Designing a minibinder for a YbjN domain-containing protein

How do you cover hydrophobic side chains when charges of both signs sit right beside them? That is the problem at this site on a YbjN domain-containing protein from a Cyclobacteriaceae bacterium, where aromatic and aliphatic residues mingle with acids and bases. The structures here are computed, and the binding effects, however reasonable they look, are predictions that have not been measured.

Target sequence: MKVVEIVKAYAESIEAKYSSYDETKAAVIVPIGQHRHQTVLAELRNINGVPYISLTSKISNKEAIKDKDIYERQKNLLFGKLVIEKDYLEIRAYLENTMSHDLIKEVFNEIAAFADIYEKKYTGKDIF

Starting binder, 63 residues: MSLKEKIEKIEELYEEVSSKVSEVLEQLRSGEGESEEEIEDQLDIIVSRIRAFEWEAKKILNQ

The binder meets the target mainly through helix 2, with help from helix 1. Each mutant is made from, and compared with, the best design so far, called the reference. All edits are in the binder.

1. Introduce leucine in place of Gln42 and lysine in place of Arg51, and what you get is a predicted improvement in binding. Both sit on helix 2. Leu42 keeps glutamine's contact with target Ile47 and adds Tyr52, plausibly a better match for that hydrophobic patch. Lys51, like arginine, hydrogen-bonds to the target's Leu78 backbone and rests against Leu78 and Phe79. Both edits carry forward.

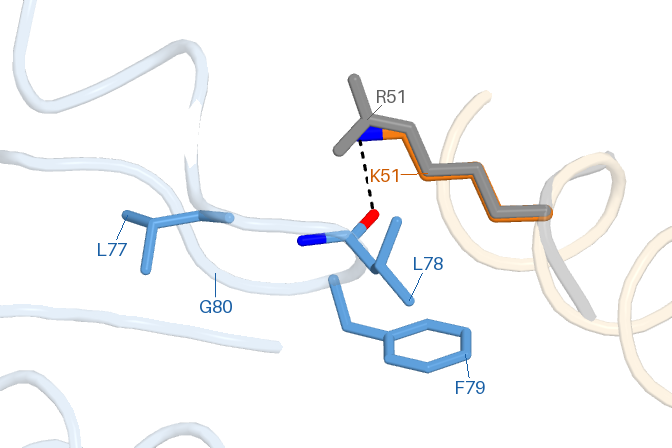
Lysine (orange) in place of Arg51 (gray), with target Leu78 and Phe79 (blue). Throughout, dashed lines are the polar contacts of just the one model drawn; a bond that most other predictions lack is treated as absent in the text.

2. Introduced into the binder, lysine in place of Glu34 and glutamate in place of Arg49 give a predicted affinity that is severely compromised. In the reference, loop residue Glu34 hydrogen-bonds to target Asn48, and Arg49 on helix 2 forms a salt bridge with target Glu96. The mutant cannot be placed reliably, so repulsion between its Glu49 and that acid is only an inference.

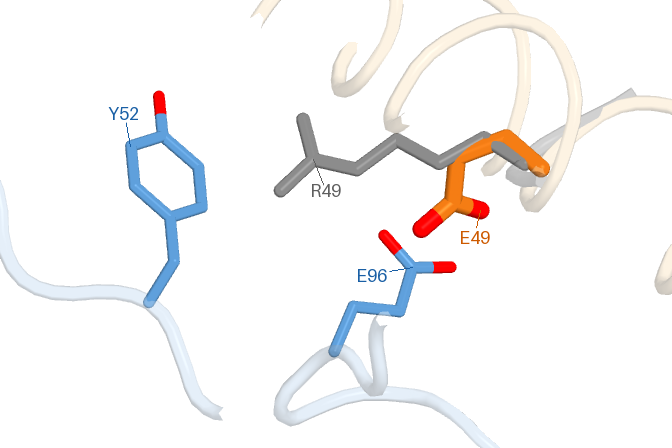
Glutamate in place of Arg49, overlaid on the reference pose, with target Tyr52 and Glu96.

3. When aspartate in place of Glu16 and alanine in place of Glu56 enter the reference, modelled binding is weakened. The shorter Asp16 on helix 1 only grazes target Thr98, where glutamate makes proper contact. Ala56 on helix 2 cannot keep the hydrogen bond to target Ser100. Either loss could matter.

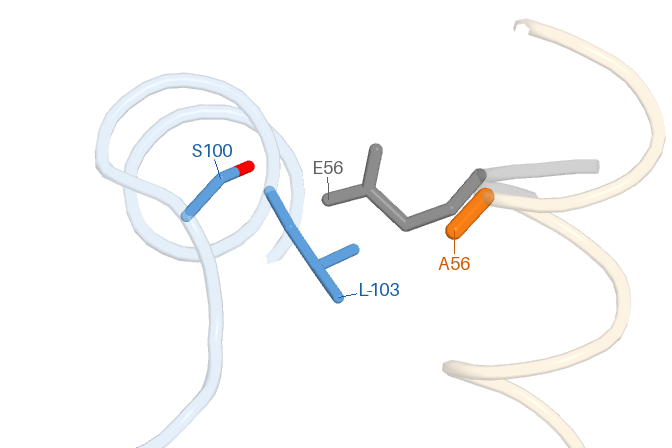
Alanine in place of Glu56, with target Ser100 and Leu103.

4. Given leucine in place of Glu34 and histidine in place of Asp41, the model expects improved binding. Leu34 stays against target Asn48 without the hydrogen bond. On helix 2, His41 gives up salt bridges to target Arg45 and Arg92, lies against Ile47 and Arg92, and preserves the hydrogen bond to Tyr94. Exposed salt bridges compete with water, so ring packing may repay their loss. This becomes the reference.

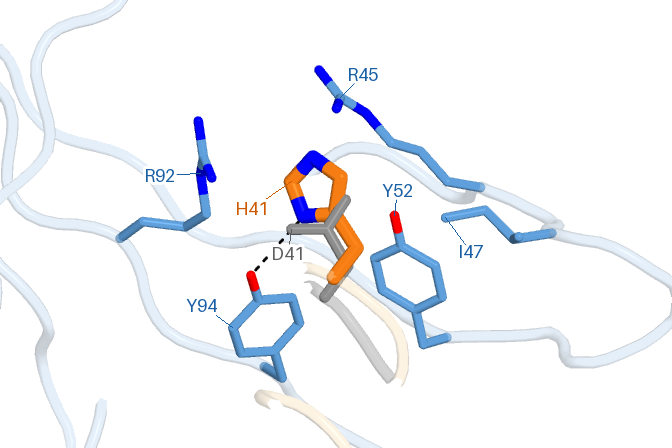
Histidine in place of Asp41, with target Arg45, Ile47, Arg92 and Tyr94.

5. The model says valine in place of Glu40 and aspartate in place of Arg49 greatly weaken the interface. These helix 2 edits remove the salt-bridge partners of target Lys81 and Glu96, respectively. No dependable arrangement emerges, though an acid facing Glu96 is again a suspect.

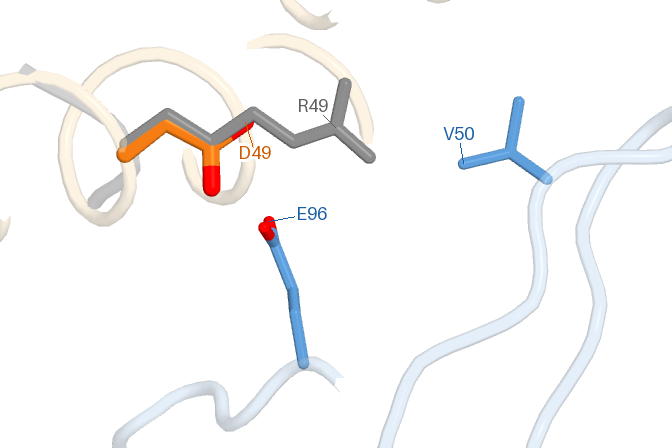
Aspartate in place of Arg49, overlaid on the reference pose, with target Val50 and Glu96.

6. Introduce leucine in place of Lys20 and arginine in place of Glu56, and you get a steep decline in predicted binding. In the reference, Lys20 on helix 1 touches target Thr98, while Glu56 hydrogen-bonds to target Ser100. Arginine is a poor substitute for a hydrogen-bond acceptor, but the mutant's position is too uncertain to confirm that explanation.

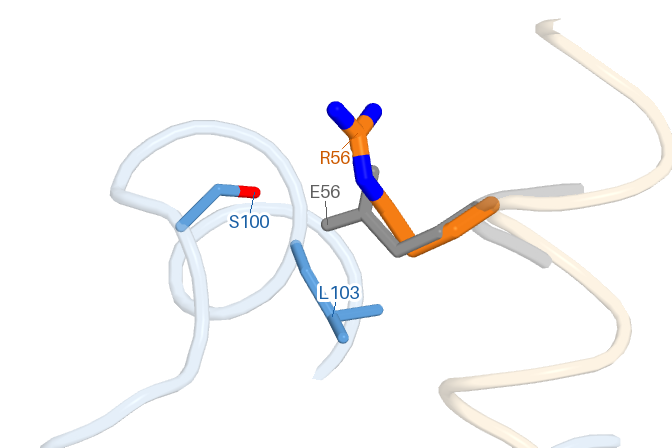
Arginine in place of Glu56, overlaid on the reference pose, with target Ser100 and Leu103.

7. Introduced into helix 2, valine in place of Ser48 and arginine in place of Lys59 give a lower computed affinity. Val48 touches target Tyr94 but lacks the hydroxyl that bonds to its backbone. Arg59 retains the salt bridge to target Asp102 and adds packing there. Valine, also a poor helix former, looks the likelier cause, although the pair is not separated.

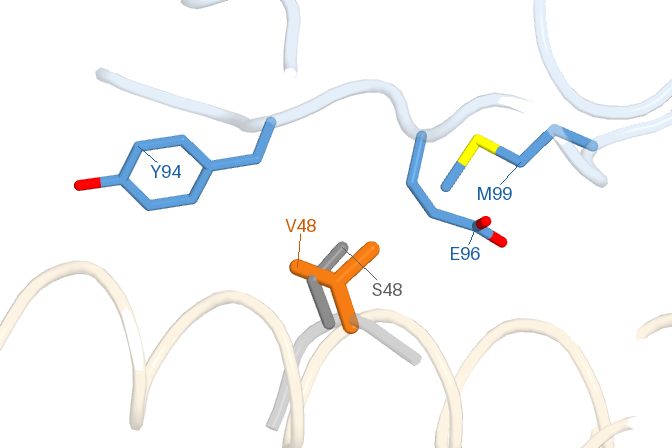
Valine in place of Ser48, with target Tyr94, Glu96 and Met99.

8. When lysine in place of Gln27 and valine in place of Arg49 go into the reference, predicted binding is improved. Lys27 on helix 1 keeps a backbone hydrogen bond to target Asn48 and contact with Val50, losing glutamine's additional bond to Asn48. Val49 still touches target Glu96 without a salt bridge, so positive charge appears dispensable here. Elsewhere, binder Lys20 reaches target Glu96, while binder Ser48 loses its bond to target Tyr94. The contacts do not clearly explain the gain. Both edits stay.

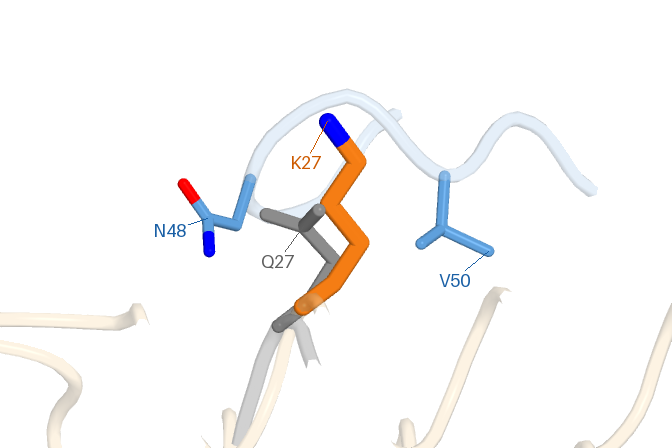
Lysine in place of Gln27, with target Asn48 and Val50.

9. Given arginine in place of Glu38 and asparagine in place of His41, expected binding is sharply diminished. Both original helix 2 residues contact target Ile47, and His41 also lies against and hydrogen-bonds to target Tyr94. The new contacts are unresolved. Losing the ring could hurt, as could bringing positive charge toward the target's arginines.

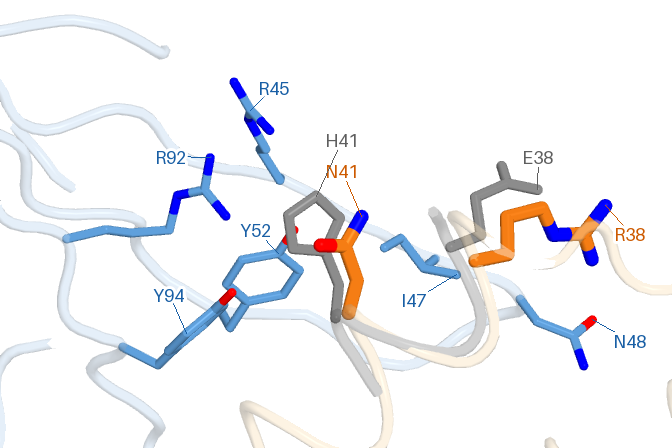
Asparagine in place of His41 and arginine in place of Glu38, overlaid on the reference pose, with target Arg45, Ile47 and Tyr94.

10. The model says proline in place of Glu56 and leucine in place of Lys59 weaken the interface drastically, leaving its geometry uncertain. The edits remove the groups that hydrogen-bond to target Ser100 and pair with target Asp102. Proline, lacking a backbone NH, may also distort the end of helix 2.

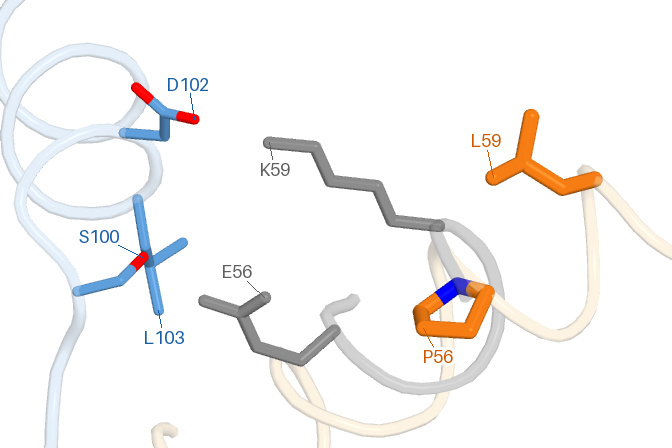
Proline in place of Glu56 and leucine in place of Lys59, overlaid on the reference pose, with target Ser100 and Asp102.

11. Introduce tyrosine in place of His41 and phenylalanine in place of Glu56, and the result is a large drop in predicted binding. Tyrosine may be too long to reproduce histidine's fit against target Ile47 and Tyr94, and phenylalanine cannot replace the hydrogen bond to target Ser100. Without a trustworthy complex, both explanations remain tentative.

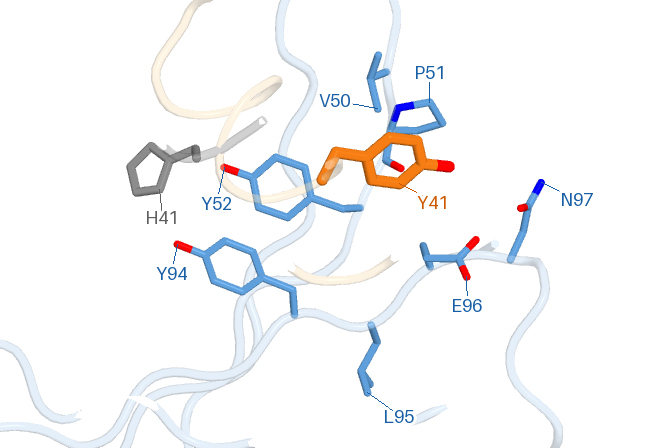
Tyrosine in place of His41, overlaid on the reference pose, with target Tyr52 and Tyr94.

12. Introduced together, threonine in place of Glu16 and leucine in place of Ile45 give an improved computed affinity. Thr16 maintains contact with target Thr98. On helix 2, Leu45 keeps target Tyr52 and trades Tyr94 for Glu96. Binder Lys20 also gains a salt bridge to target Glu96 and a hydrogen bond to Asn97, perhaps because removing an acid one helical turn away frees it. The pair joins the reference.

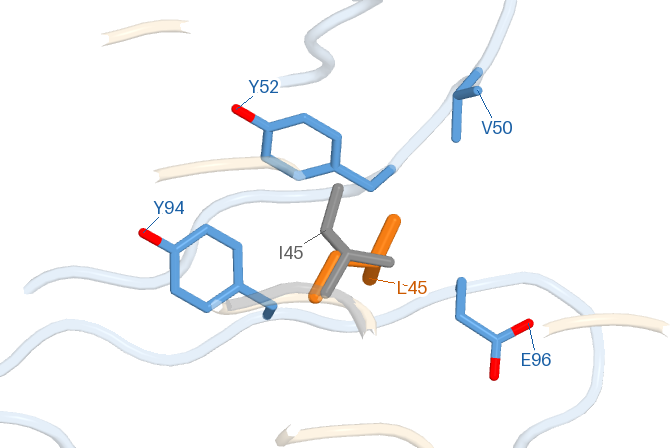
Leucine in place of Ile45, with target Tyr52, Tyr94 and Glu96.

13. When tyrosine in place of Lys20 and leucine in place of Ser48 are introduced, modelled binding is greatly weakened, with no clear placement. Tyrosine lacks the charged amine through which Lys20 engages target Glu96 and Asn97. Ser48 now only brushes target Tyr94 and Met99, so any cost from leucine may reflect crowding, which would also fit the valine result.

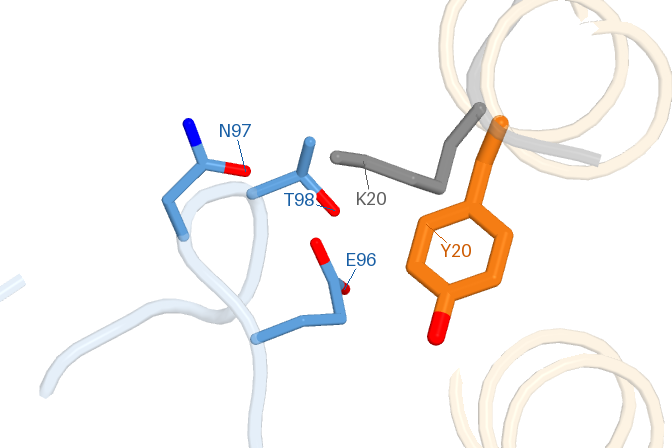
Tyrosine in place of Lys20, overlaid on the reference pose, with target Glu96, Asn97 and Thr98.

14. Given histidine in place of Leu45 and glutamine in place of Glu56, the model expects much poorer binding and cannot settle on an orientation. Histidine puts a polar ring where leucine meets target Tyr52 and Glu96. Glutamine could in principle still hydrogen-bond to target Ser100, so disrupted packing or the lost charge may be responsible.

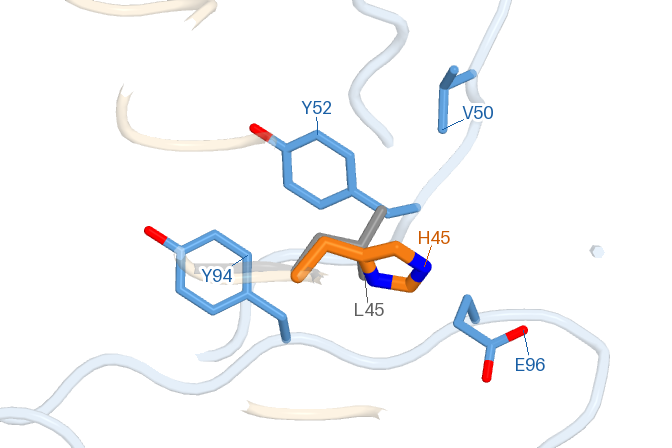
Histidine in place of Leu45, overlaid on the reference pose, with target Tyr52, Tyr94 and Glu96.

15. The model says aspartate in place of Val49 and lysine in place of Trp55 severely weaken the interface. In the reference, Trp55 on helix 2 spans target Phe79, Asp102, Leu103 and Glu106, a surface that slender lysine probably cannot cover. Aspartate would also replace a neutral neighbor of target Glu96 with a like charge. The mutant's own contacts cannot be assigned.

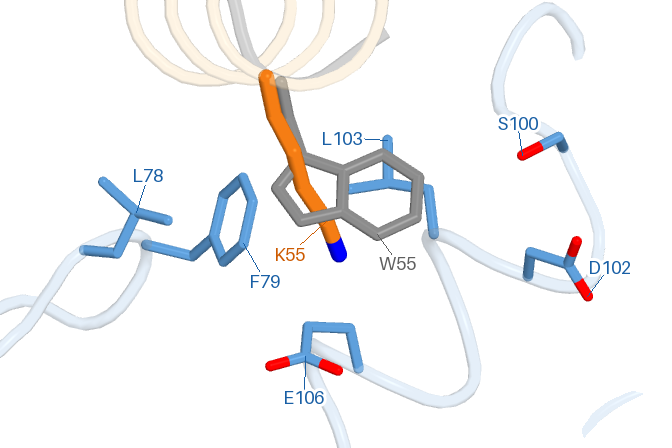
Lysine in place of Trp55, overlaid on the reference pose, with target Phe79, Asp102, Leu103 and Glu106.

16. Introduce leucine in place of Lys27 and methionine in place of Trp55, and you get a major decline in predicted binding, without a credible bound arrangement. Leucine could plausibly keep lysine's backbone bond to target Asn48 and contact with Val50. Suspicion therefore leans toward methionine, which is hydrophobic but offers target Phe79 and Leu103 no broad ring.

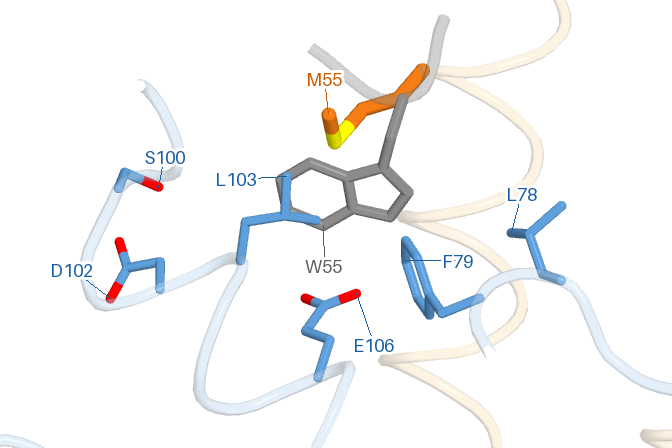
Methionine in place of Trp55, with target Phe79, Asp102, Leu103 and Glu106.

The best design overall is mutant 12, which also carries the edits of mutants 1, 4 and 8. It is predicted to bind far better than the start, and its interface is modelled with confidence.

Final sequence: MSLKEKIEKIEELYETVSSKVSEVLEKLRSGEGLSEEEIEHLLDLIVSVIKAFEWEAKKILNQ

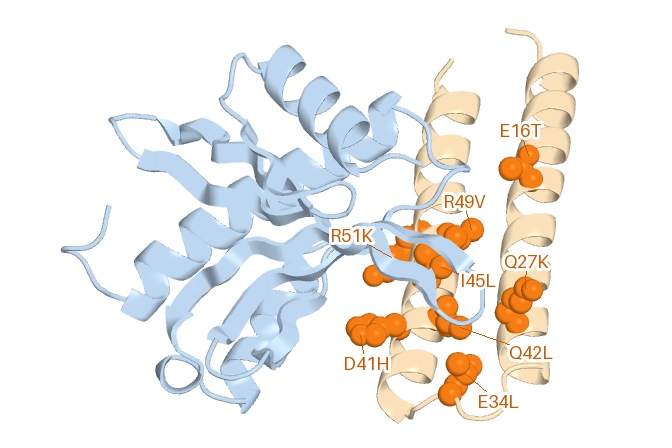
The final complex, with the target pale blue, the binder pale orange and side chains that differ from the start as orange spheres.

So what does this target want? Every edit comes paired, so preferences at single positions are inferred. Against the target's strands, around Ile47, Val50, Tyr52 and Tyr94, the predictions favor histidine at binder position 41, which both packs and hydrogen-bonds, and leucines at 42 and 45. Near target Glu96 they favor lysine at 20 and accept neutral valine at 49. Further along helix 2, they favor keeping tryptophan at 55 over target Phe79 and Leu103, glutamate at 56 for target Ser100, and basic residues at 51 and 59 for the target's Leu78 backbone and Asp102. Binder Asp44 pairs with target Lys81 but is untested.

The predictions disfavor mutants with an acid at 49, a bulkier hydrophobic residue at 48, asparagine or tyrosine at 41, histidine at 45, or any of the tested replacements for binder Lys20, Trp55 and Glu56.